The target was a cytochrome b5 heme-binding domain-containing protein from hard ticks (Ixodidae), with this sequence: MTTTTITLEELQKHNSKNDVWILFRGEVYDVTKYVGEHPGGDALLRYAGKDASKAVSEQPAHKCVFNFIRSKLKTFHVGKLAEET

The starting design was an 88-residue minibinder: SARRARQKRLLVELLGLFLEFKEVAETAMDSDDFEETMDDILRKFMRTVEELLEEGVMSRRERRRIKRAMRAYHREMMRKHRERKANQ

Predicted structure:
């Protein structure tokens, strides 16, 4: 399967409430449609164009919730973050 | 499809609520409305968990594990808030 490769520069362009991509554990997701219509959307918007996996800590709830969400986020998948040179 | 769109909405909502919970815990621990704010976020989070279960996106084992972990996290944050308040 061909996976679109996204540069950090491209990711960072998608950083406004009408164009929101987030990076999570090396994968980029487009969540634009969902940030403005429900609870928690404002928090999601603060990670626009950024790596949401930096919010993960060793706290058990962080691991548990993030592992579940990561397993299901494939439906929003845009591409994989390219390695920077 | 409408069902697929609802599943996506619920997943993003769960993520957003979790991030909001974490952010309030890390940046607003001393606020006067901390307990009410955290209780409200947790309530919405738990409702979203039940909806994900009903949609077949979340298994019963996942629900049990996530709810247990979030209740423990909430309990610890309440303890820390009350401890800091008592030391003021």
């Amino acid at each position: 399967m061909t996976t679109t490769t996204i540069t950090l520069e491209e990711l960072q362009k998608h950083n406004s409430k009408n164009d929101v991509w987030i990076l999570f554990r090396g994968e980029v997701y487009d969540v634009t449609k969902y940030v403005g219509e429900h609870p928690g959307g404002d928090a999601l918007l603060r990670y626009a164009g950024k790596d949401a996996s930096k919010a993960v800590s060793e706290q058990p709830a962080h691991k548990c919730v993030f592992n579940f969400i990561r397993s299901k986020l494939k439906t929003f998948h845009v591409g994989k973050l390219a390695e920077e040179t | 499809s409408a069902r697929r769109a609802r599943q996506k909405r619920l997943l993003v909502e769960l993520l957003g609520l979790f991030l909001e919970f974490k952010e309030v815990a890390e940046t607003a621990m001393d606020s006067d409305d901390f307990e009410e704010t955290m209780d409200d976020i947790l309530r919405k989070f738990m409702r979203t968990v039940e909806e994900l279960l009903e949609e077949g996106v979340m298994s019963r084992r996942e629900r049990r594990r996530i709810k247990r972990a979030m209740r423990a996290y909430h309990r610890e944050m309440m303890r820390k808030h009350r401890e800091r308040k008592a030391n003021q």

The site was largely helical. Binder helix 1 lay across the target's Tyr34, His38, Pro39 and Leu44 and a hydrophobic stretch including Val65, Phe66, Phe68 and Ile69. Binder helix 3 met the target from Gln59 to Phe68, with helix 2 and a loop adding a little support. All structures and binding outcomes here were computed, and none was measured in an experiment. Each candidate was built on the best design so far, called the reference, and compared with it.

With K8L+E20D+Y73W, the prediction left the reference as the better binder. In the reference, binder Lys8 rested against the target's Tyr34, Thr75 and Phe76, Glu20 grazed Gly40 and Ala43, and Tyr73 on helix 3 hydrogen-bonded to His62. Tryptophan is bulkier than tyrosine and lacks its hydroxyl, but the candidate had no reliable modelled pose, so the contacts could not explain the loss.

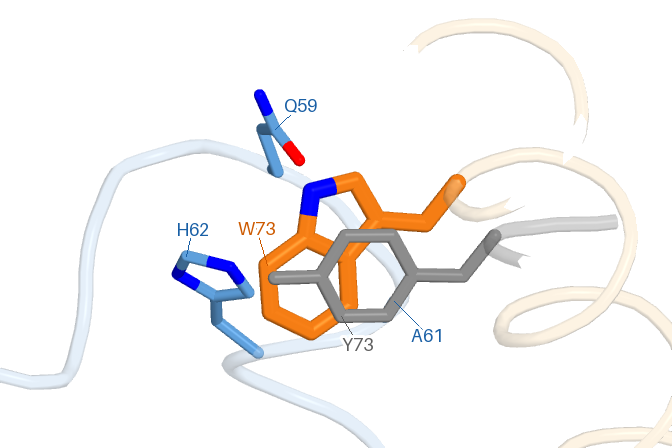
Y73W beside Gln59, Ala61 and His62, with the old side chain in gray, the new one in orange and target residues in blue. Dashes in these pictures mark polar contacts in a single prediction; a bond that most other predictions lack is treated as absent in the text.

Against the target, L19I was predicted to perform on par with the reference. Leu19 on helix 1 had packed against the target's Tyr47 and Phe66, while isoleucine kept Tyr47 and exchanged Phe66 for Ala43. One greasy contact apparently stood in for another, and the reference was retained.

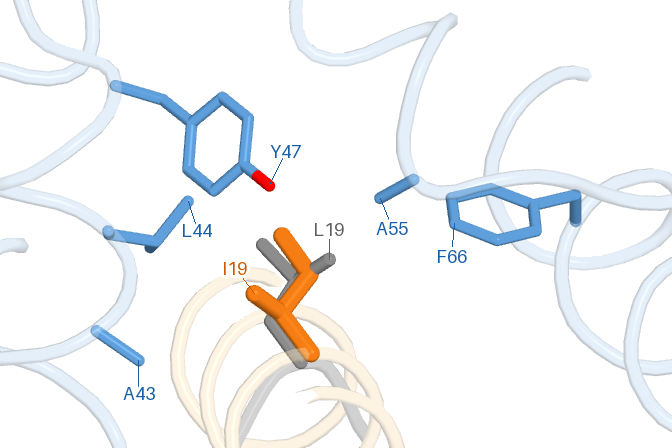
L19I among target residues Ala43, Leu44, Tyr47, Ala55 and Phe66.

The computed binding outcome for K22Q was a gain. Lys22 on helix 1 had leaned on the target's Ala55 and His62, whereas glutamine hydrogen-bonded to Tyr47 and His62. A neutral amide can both donate and accept hydrogen bonds, which may have suited these polar rings better than a long, charged side chain. Binder Leu19 also reached Ala52, although some packing on Val65 and Phe66 was lost. K22Q was carried forward into the new reference.

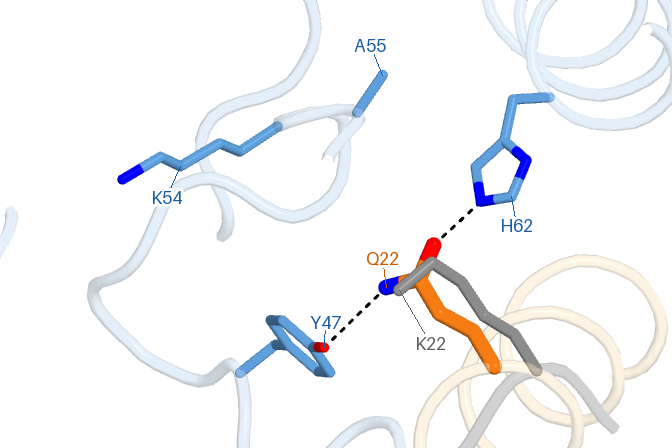
K22Q with target residues Tyr47, Lys54, Ala55 and His62.

Next, E13K+L14W+E26Y lowered predicted binding. On helix 1, Lys13 kept the glutamate's contacts with the target's His38 and Pro39, Trp14 added Val65 to the leucine's Phe68 and Ile69, and Tyr26 made a new hydrogen bond to Ser57. Only the contact between binder Lys8 and target Thr75 disappeared. The charge reversal or the extra bulk may have carried a cost, but the contacts offered little explanation.

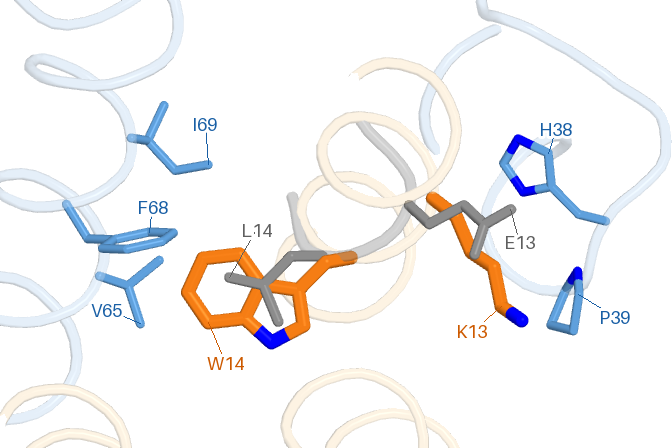
L14W and E13K near the target's His38, Pro39, Val65, Phe68 and Ile69.

For V57L, the expected change in binding was nil. Val57, in a binder loop, had packed against the target's Lys72 and hydrogen-bonded to it through the backbone. Leucine kept the packing without the bond, suggesting that this bond was dispensable. Valine stayed.

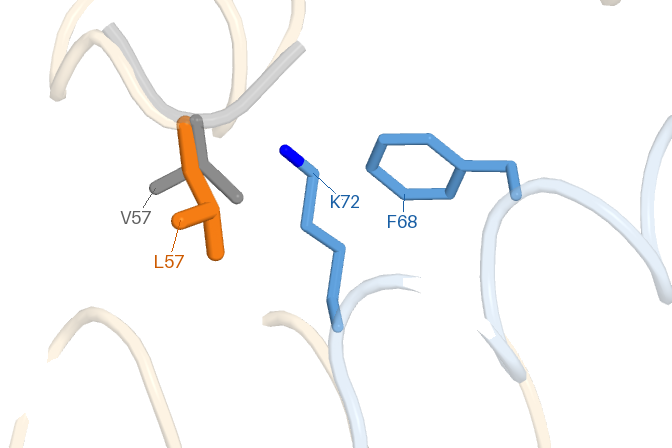
V57L next to target residues Phe68 and Lys72.

When G16S+F18P+Q22E went in, the reference remained the stronger predicted binder. Binder Phe18 had spanned the target's Ala61, His62, Val65 and Phe66, but proline reached only His62 and Val65. Ser16 gained a hydrogen bond to His38, while Glu22 kept the bond to His62 and lost the one to Tyr47. Proline lacks a backbone NH and tends to kink helices, a plausible reason why binder Leu15 and Leu17 also lost contacts, though its effect was not isolated.

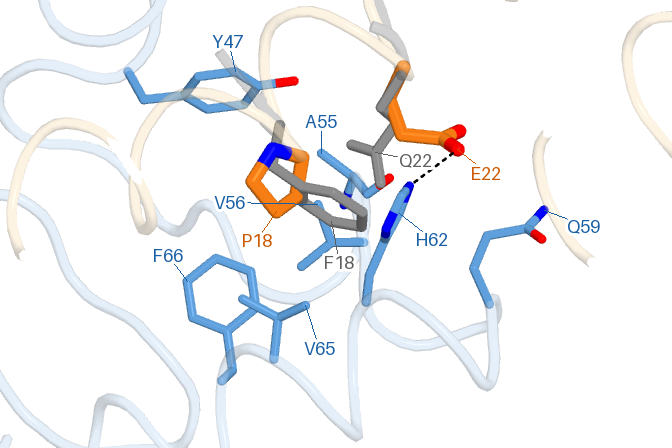
F18P and Q22E with target residues including Tyr47, His62, Val65 and Phe66.

The L17V+E23I+Y73F variant fared worse than the reference in the prediction. Shortening binder Leu17 to valine gave up the target's Pro39 and left only a faint touch on Gly40. Ile23 packed against Ala43, Arg46 and Tyr47 but could not replace the glutamate's salt bridge to Arg46, and Phe73 traded the tyrosine's wider contact with Gln59, Ala61 and His62 for His62 alone. Any of these could have contributed.

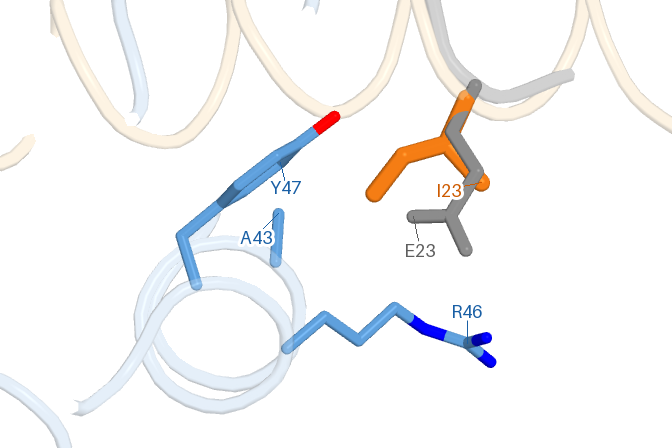
E23I facing the target's Ala43, Arg46 and Tyr47.

Compared with the reference, D39S was a wash for computed binding. Neither aspartate nor serine at this helix 2 position made lasting contact with the target, so the lost charge seemingly mattered little. The reference was unchanged.

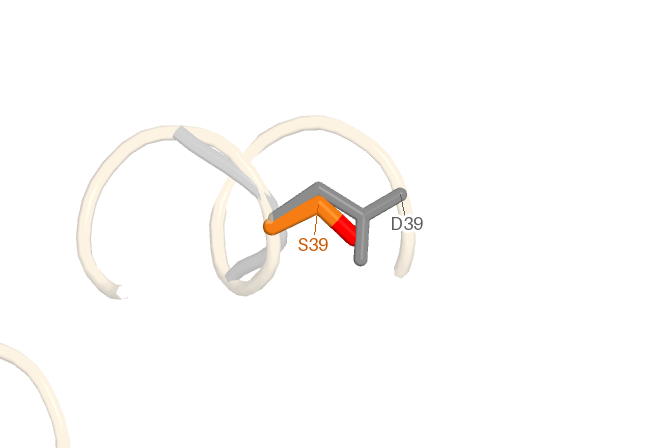
D39S, with no target residue close enough to be drawn.

Here L15E lowered predicted binding sharply. Leu15 on helix 1 had nestled against the target's Leu44 and Ile69, and with glutamate the complex could no longer be modelled reliably. A carboxylate in such oily surroundings would shed its water with little in return. Because this substitution stood alone, it was good evidence that position 15 favored a hydrophobic side chain.

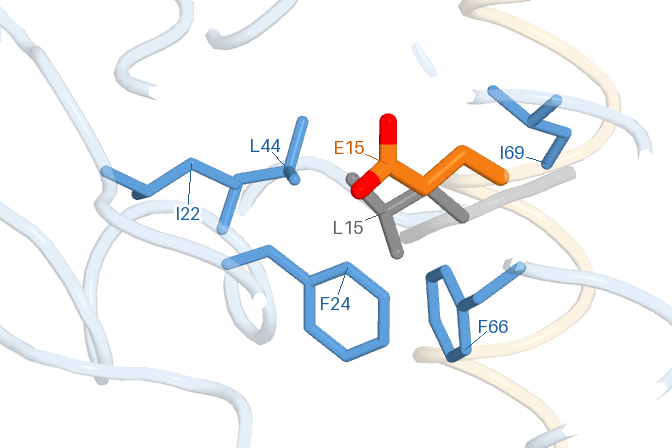
L15E among the target's Ile22, Phe24, Leu44, Phe66 and Ile69.

The modelled change in binding for R9Y+E23Q+M70L was a decrease. Binder Tyr9 kept the arginine's contact with the target's Tyr34 and added Glu37, and Leu70 on helix 3 settled more firmly against Val65 than methionine had. However, neutral Gln23 lost the salt bridge to Arg46, and binder Phe18 slipped off Ala61 and Phe66. Both candidates that removed the charge of Glu23 lost ground, hinting that the ion pair helped, though each carried other substitutions.

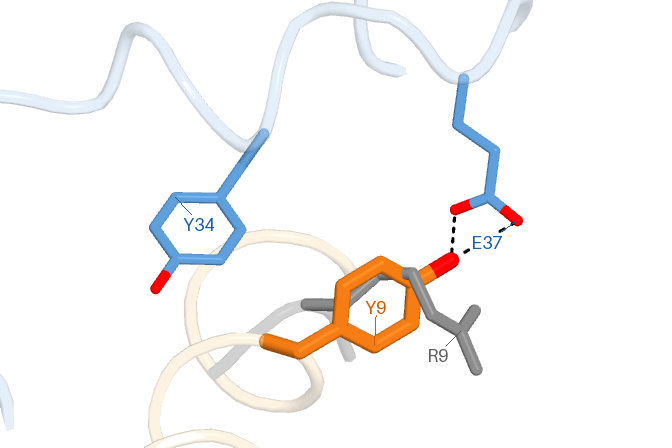
R9Y beside target residues Tyr34 and Glu37.

Once K8L+E13L+A69Y was introduced, the reference was by far the better predicted binder. Leu8 lost the lysine's contact with the target's Thr75, and Leu13 lost the glutamate's contact with Pro39. On helix 3, Tyr69 extended beyond the alanine's Ala61 and Cys64 to Val65 and hydrogen-bonded to His62. Binder Arg4 and Leu11 gained contacts, but Val12, Leu15 and Leu17 each lost some. One reading is that the large ring shifted the binder at the expense of helix 1 packing.

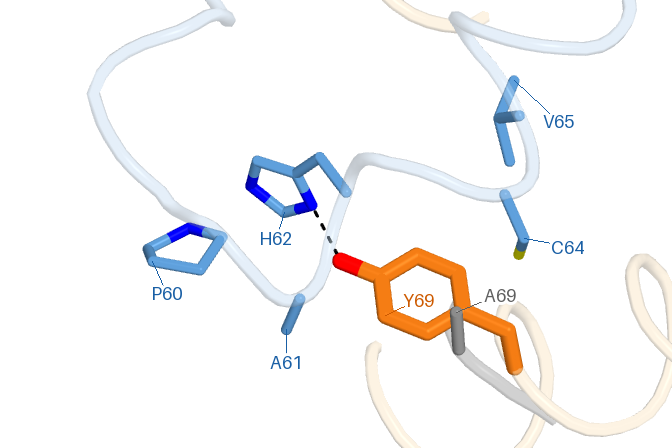
A69Y with the target's Pro60, Ala61, His62, Cys64 and Val65.

Against the target, F18K+E20Q+E76D was predicted to underperform the reference. Binder Lys18 still reached the target's His62, Val65 and Phe66, but it lost Ala61 and put a charge where an aromatic ring had been, probably a poor trade. Gln20 remained peripheral, and Asp76 on helix 3 lost a faint touch on Gln59. Binder Leu17 also left Pro39 and Gly40, and Gln22 lost its bond to His62.

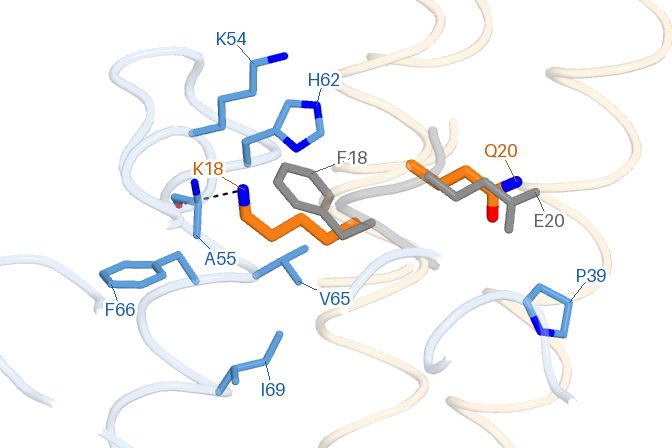
F18K and E20Q with target residues including Pro39, His62, Val65 and Phe66.

For A69P, the computed outcome was a draw with the reference. Proline kept the alanine's contacts with the target's Ala61 and Cys64 and added Pro60. Binder Glu62 gained a salt bridge to Lys72, while some packing elsewhere faded. Despite its usual cost in a helix, proline was tolerated, perhaps because it is compact. Alanine was kept.

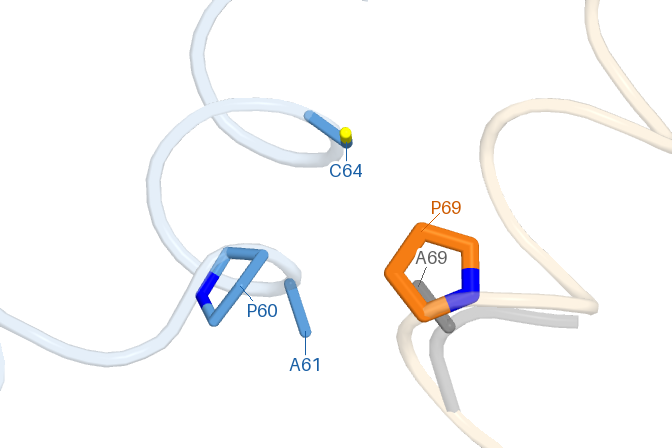
A69P against target residues Pro60, Ala61 and Cys64.

Then V12I+D39S+L42F raised predicted binding by a large margin. Val12 on helix 1 had touched the target's Tyr34 and Phe76. Isoleucine, one carbon larger, kept Tyr34 and exchanged Phe76 for Val31, Leu44 and Leu73, apparently filling a hydrophobic pocket more fully. Binder Arg4 now packed on Phe76 and hydrogen-bonded to the backbone of Thr75, while Lys8 bonded to the backbone of Asp30, although Leu15 lost Leu44.

Neither Ser39 nor Phe42 on helix 2 made lasting target contact, and D39S alone had been neutral. That made V12I the likeliest contributor, but L42F could have acted through the binder's own fold. All three were carried into the new reference.

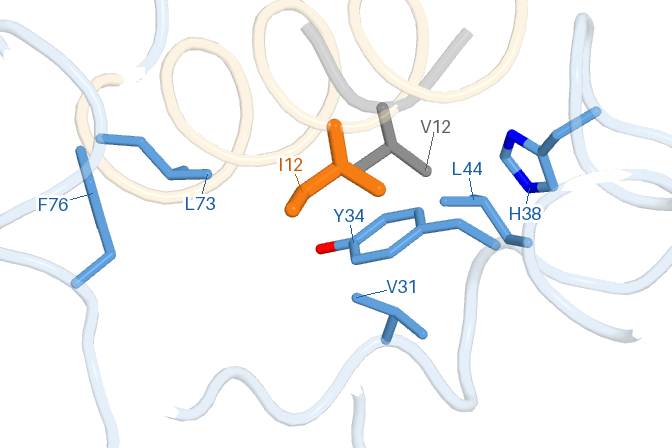
V12I among the target's Val31, Tyr34, His38, Leu44, Leu73 and Phe76.

For L11P+E13D+Y73F, the expected change in binding was a steep drop. Binder Leu11 had covered the target's Phe68, Lys72 and Leu73, whereas proline kept only Lys72. The shorter Asp13 lost the hydrogen bond that Glu13 made to His38 in this reference, and Phe73 touched His62 in place of Gln59 and Ala61. The hydrogen bonds from binder Arg4 and Lys8 also vanished, consistent with proline disturbing the early turns of helix 1.

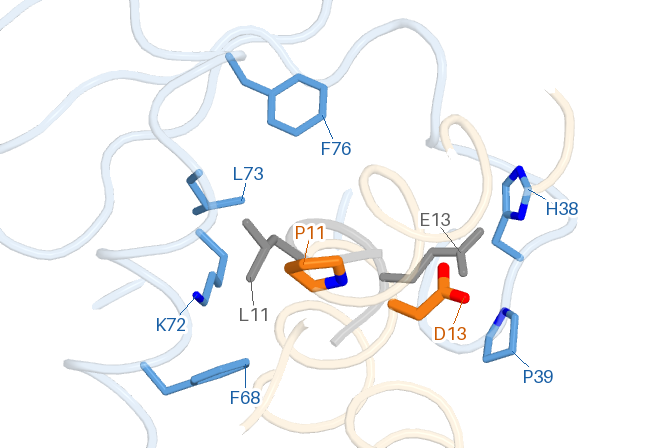
L11P and E13D with the target's His38, Pro39, Phe68, Lys72, Leu73 and Phe76.

With R9Y+G16V+E62I in place, the prediction favored the reference by a wide margin. Binder Tyr9 touched the target's His38 and Pro39, where arginine had touched Tyr34 and His38. Val16 pressed on His38 and Leu44 in a spot where glycine had only brushed the surface. On helix 3, Ile62 kept Phe68 but lost the glutamate's salt bridge to Lys72. The Arg4 and Lys8 hydrogen bonds were lost too, so added bulk may have nudged helix 1 out of position.

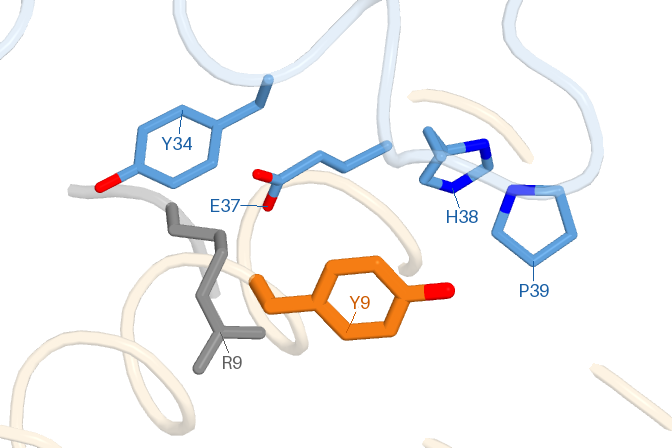
R9Y near target residues Tyr34, Glu37, His38 and Pro39.

The F18Y+Q22V+E26T variant was modelled as roughly equal to the reference. Binder Tyr18 kept the target's His62 and Val65, traded Ala61 and Phe66 for Val56, and hydrogen-bonded to His62. Val22 hardly reached Ala55, and Thr26 lost a marginal touch on Val56. In this reference, Gln22 had already lost its earlier hydrogen bonds and merely rested on Ala55, so valine may have had little to give up. None of the three was adopted.

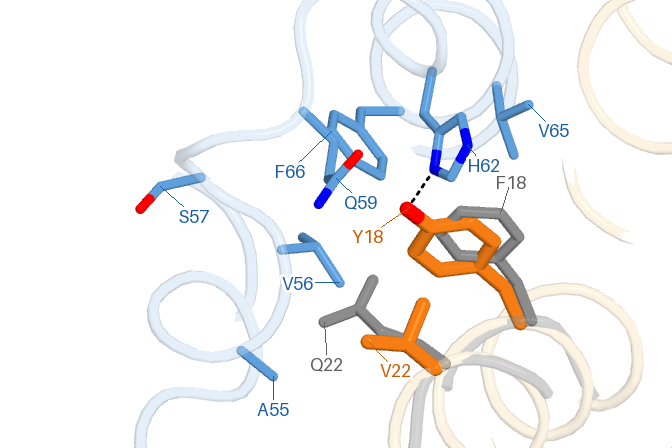
F18Y and Q22V with target residues including Ala55, Val56, His62 and Val65.

The predicted binding outcome for K8L+F18N+Q22V was a heavy loss. Binder Leu8 could not make the lysine's hydrogen bond to the target's Asp30 backbone, and Arg4 lost its bond to Thr75. Asn18 hydrogen-bonded to His62 but offered Val65 and Phe66 a small polar group in place of a ring. Val22 packed on Ala55 and His62. Since Q22V had appeared in a neutral candidate, suspicion fell more on the other two substitutions.

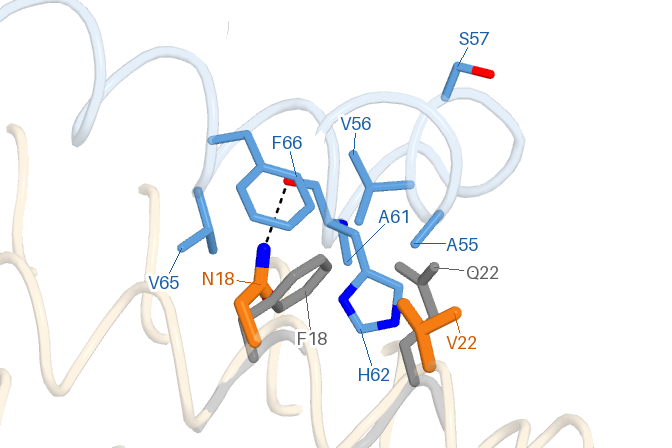
F18N and Q22V with target residues including Ala55, His62, Val65 and Phe66.

The best design overall carried V12I+K22Q+D39S+L42F and was predicted to bind far better than the start, with a confidently modelled interface: SARRARQKRLLIELLGLFLEFQEVAETAMDSDDFEETMSDIFRKFMRTVEELLEEGVMSRRERRRIKRAMRAYHREMMRKHRERKANQ

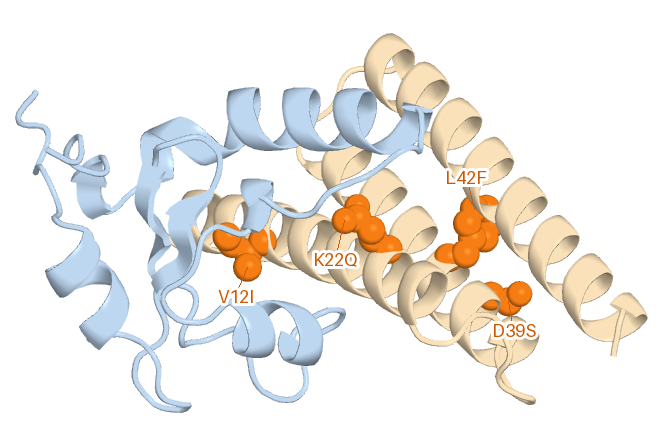
The final complex, with the target in pale blue, the binder in pale orange and side chains that differ from the start as orange spheres.

The predictions favored an unbroken helix 1 with a hydrophobic face made of Leu11, Ile12, Leu14, Leu15, Leu17, Phe18 and Leu19. Nonpolar character at binder position 15 had the clearest support. Isoleucine appeared to suit position 12, against the target's Val31, Tyr34, Leu44 and Leu73. Position 18 did best with an aromatic ring beside His62 and Val65, while position 19 accepted leucine or isoleucine.

Around that face, the favored design kept polar partners: binder Arg4 and Lys8 for the target's backbone, Glu13 for His38, Glu23 for Arg46 and Glu62 for Lys72. Glutamine beat lysine at position 22, though valine was later tolerated in combination. The predictions argued against charge in the hydrophobic face and, less firmly because the substitutions came in groups, against proline in helix 1, leucine at position 8, replacing Tyr73, and bulk at positions 16 and 69. Extra contacts repeatedly failed to improve predicted binding when existing packing or salt bridges were lost alongside them.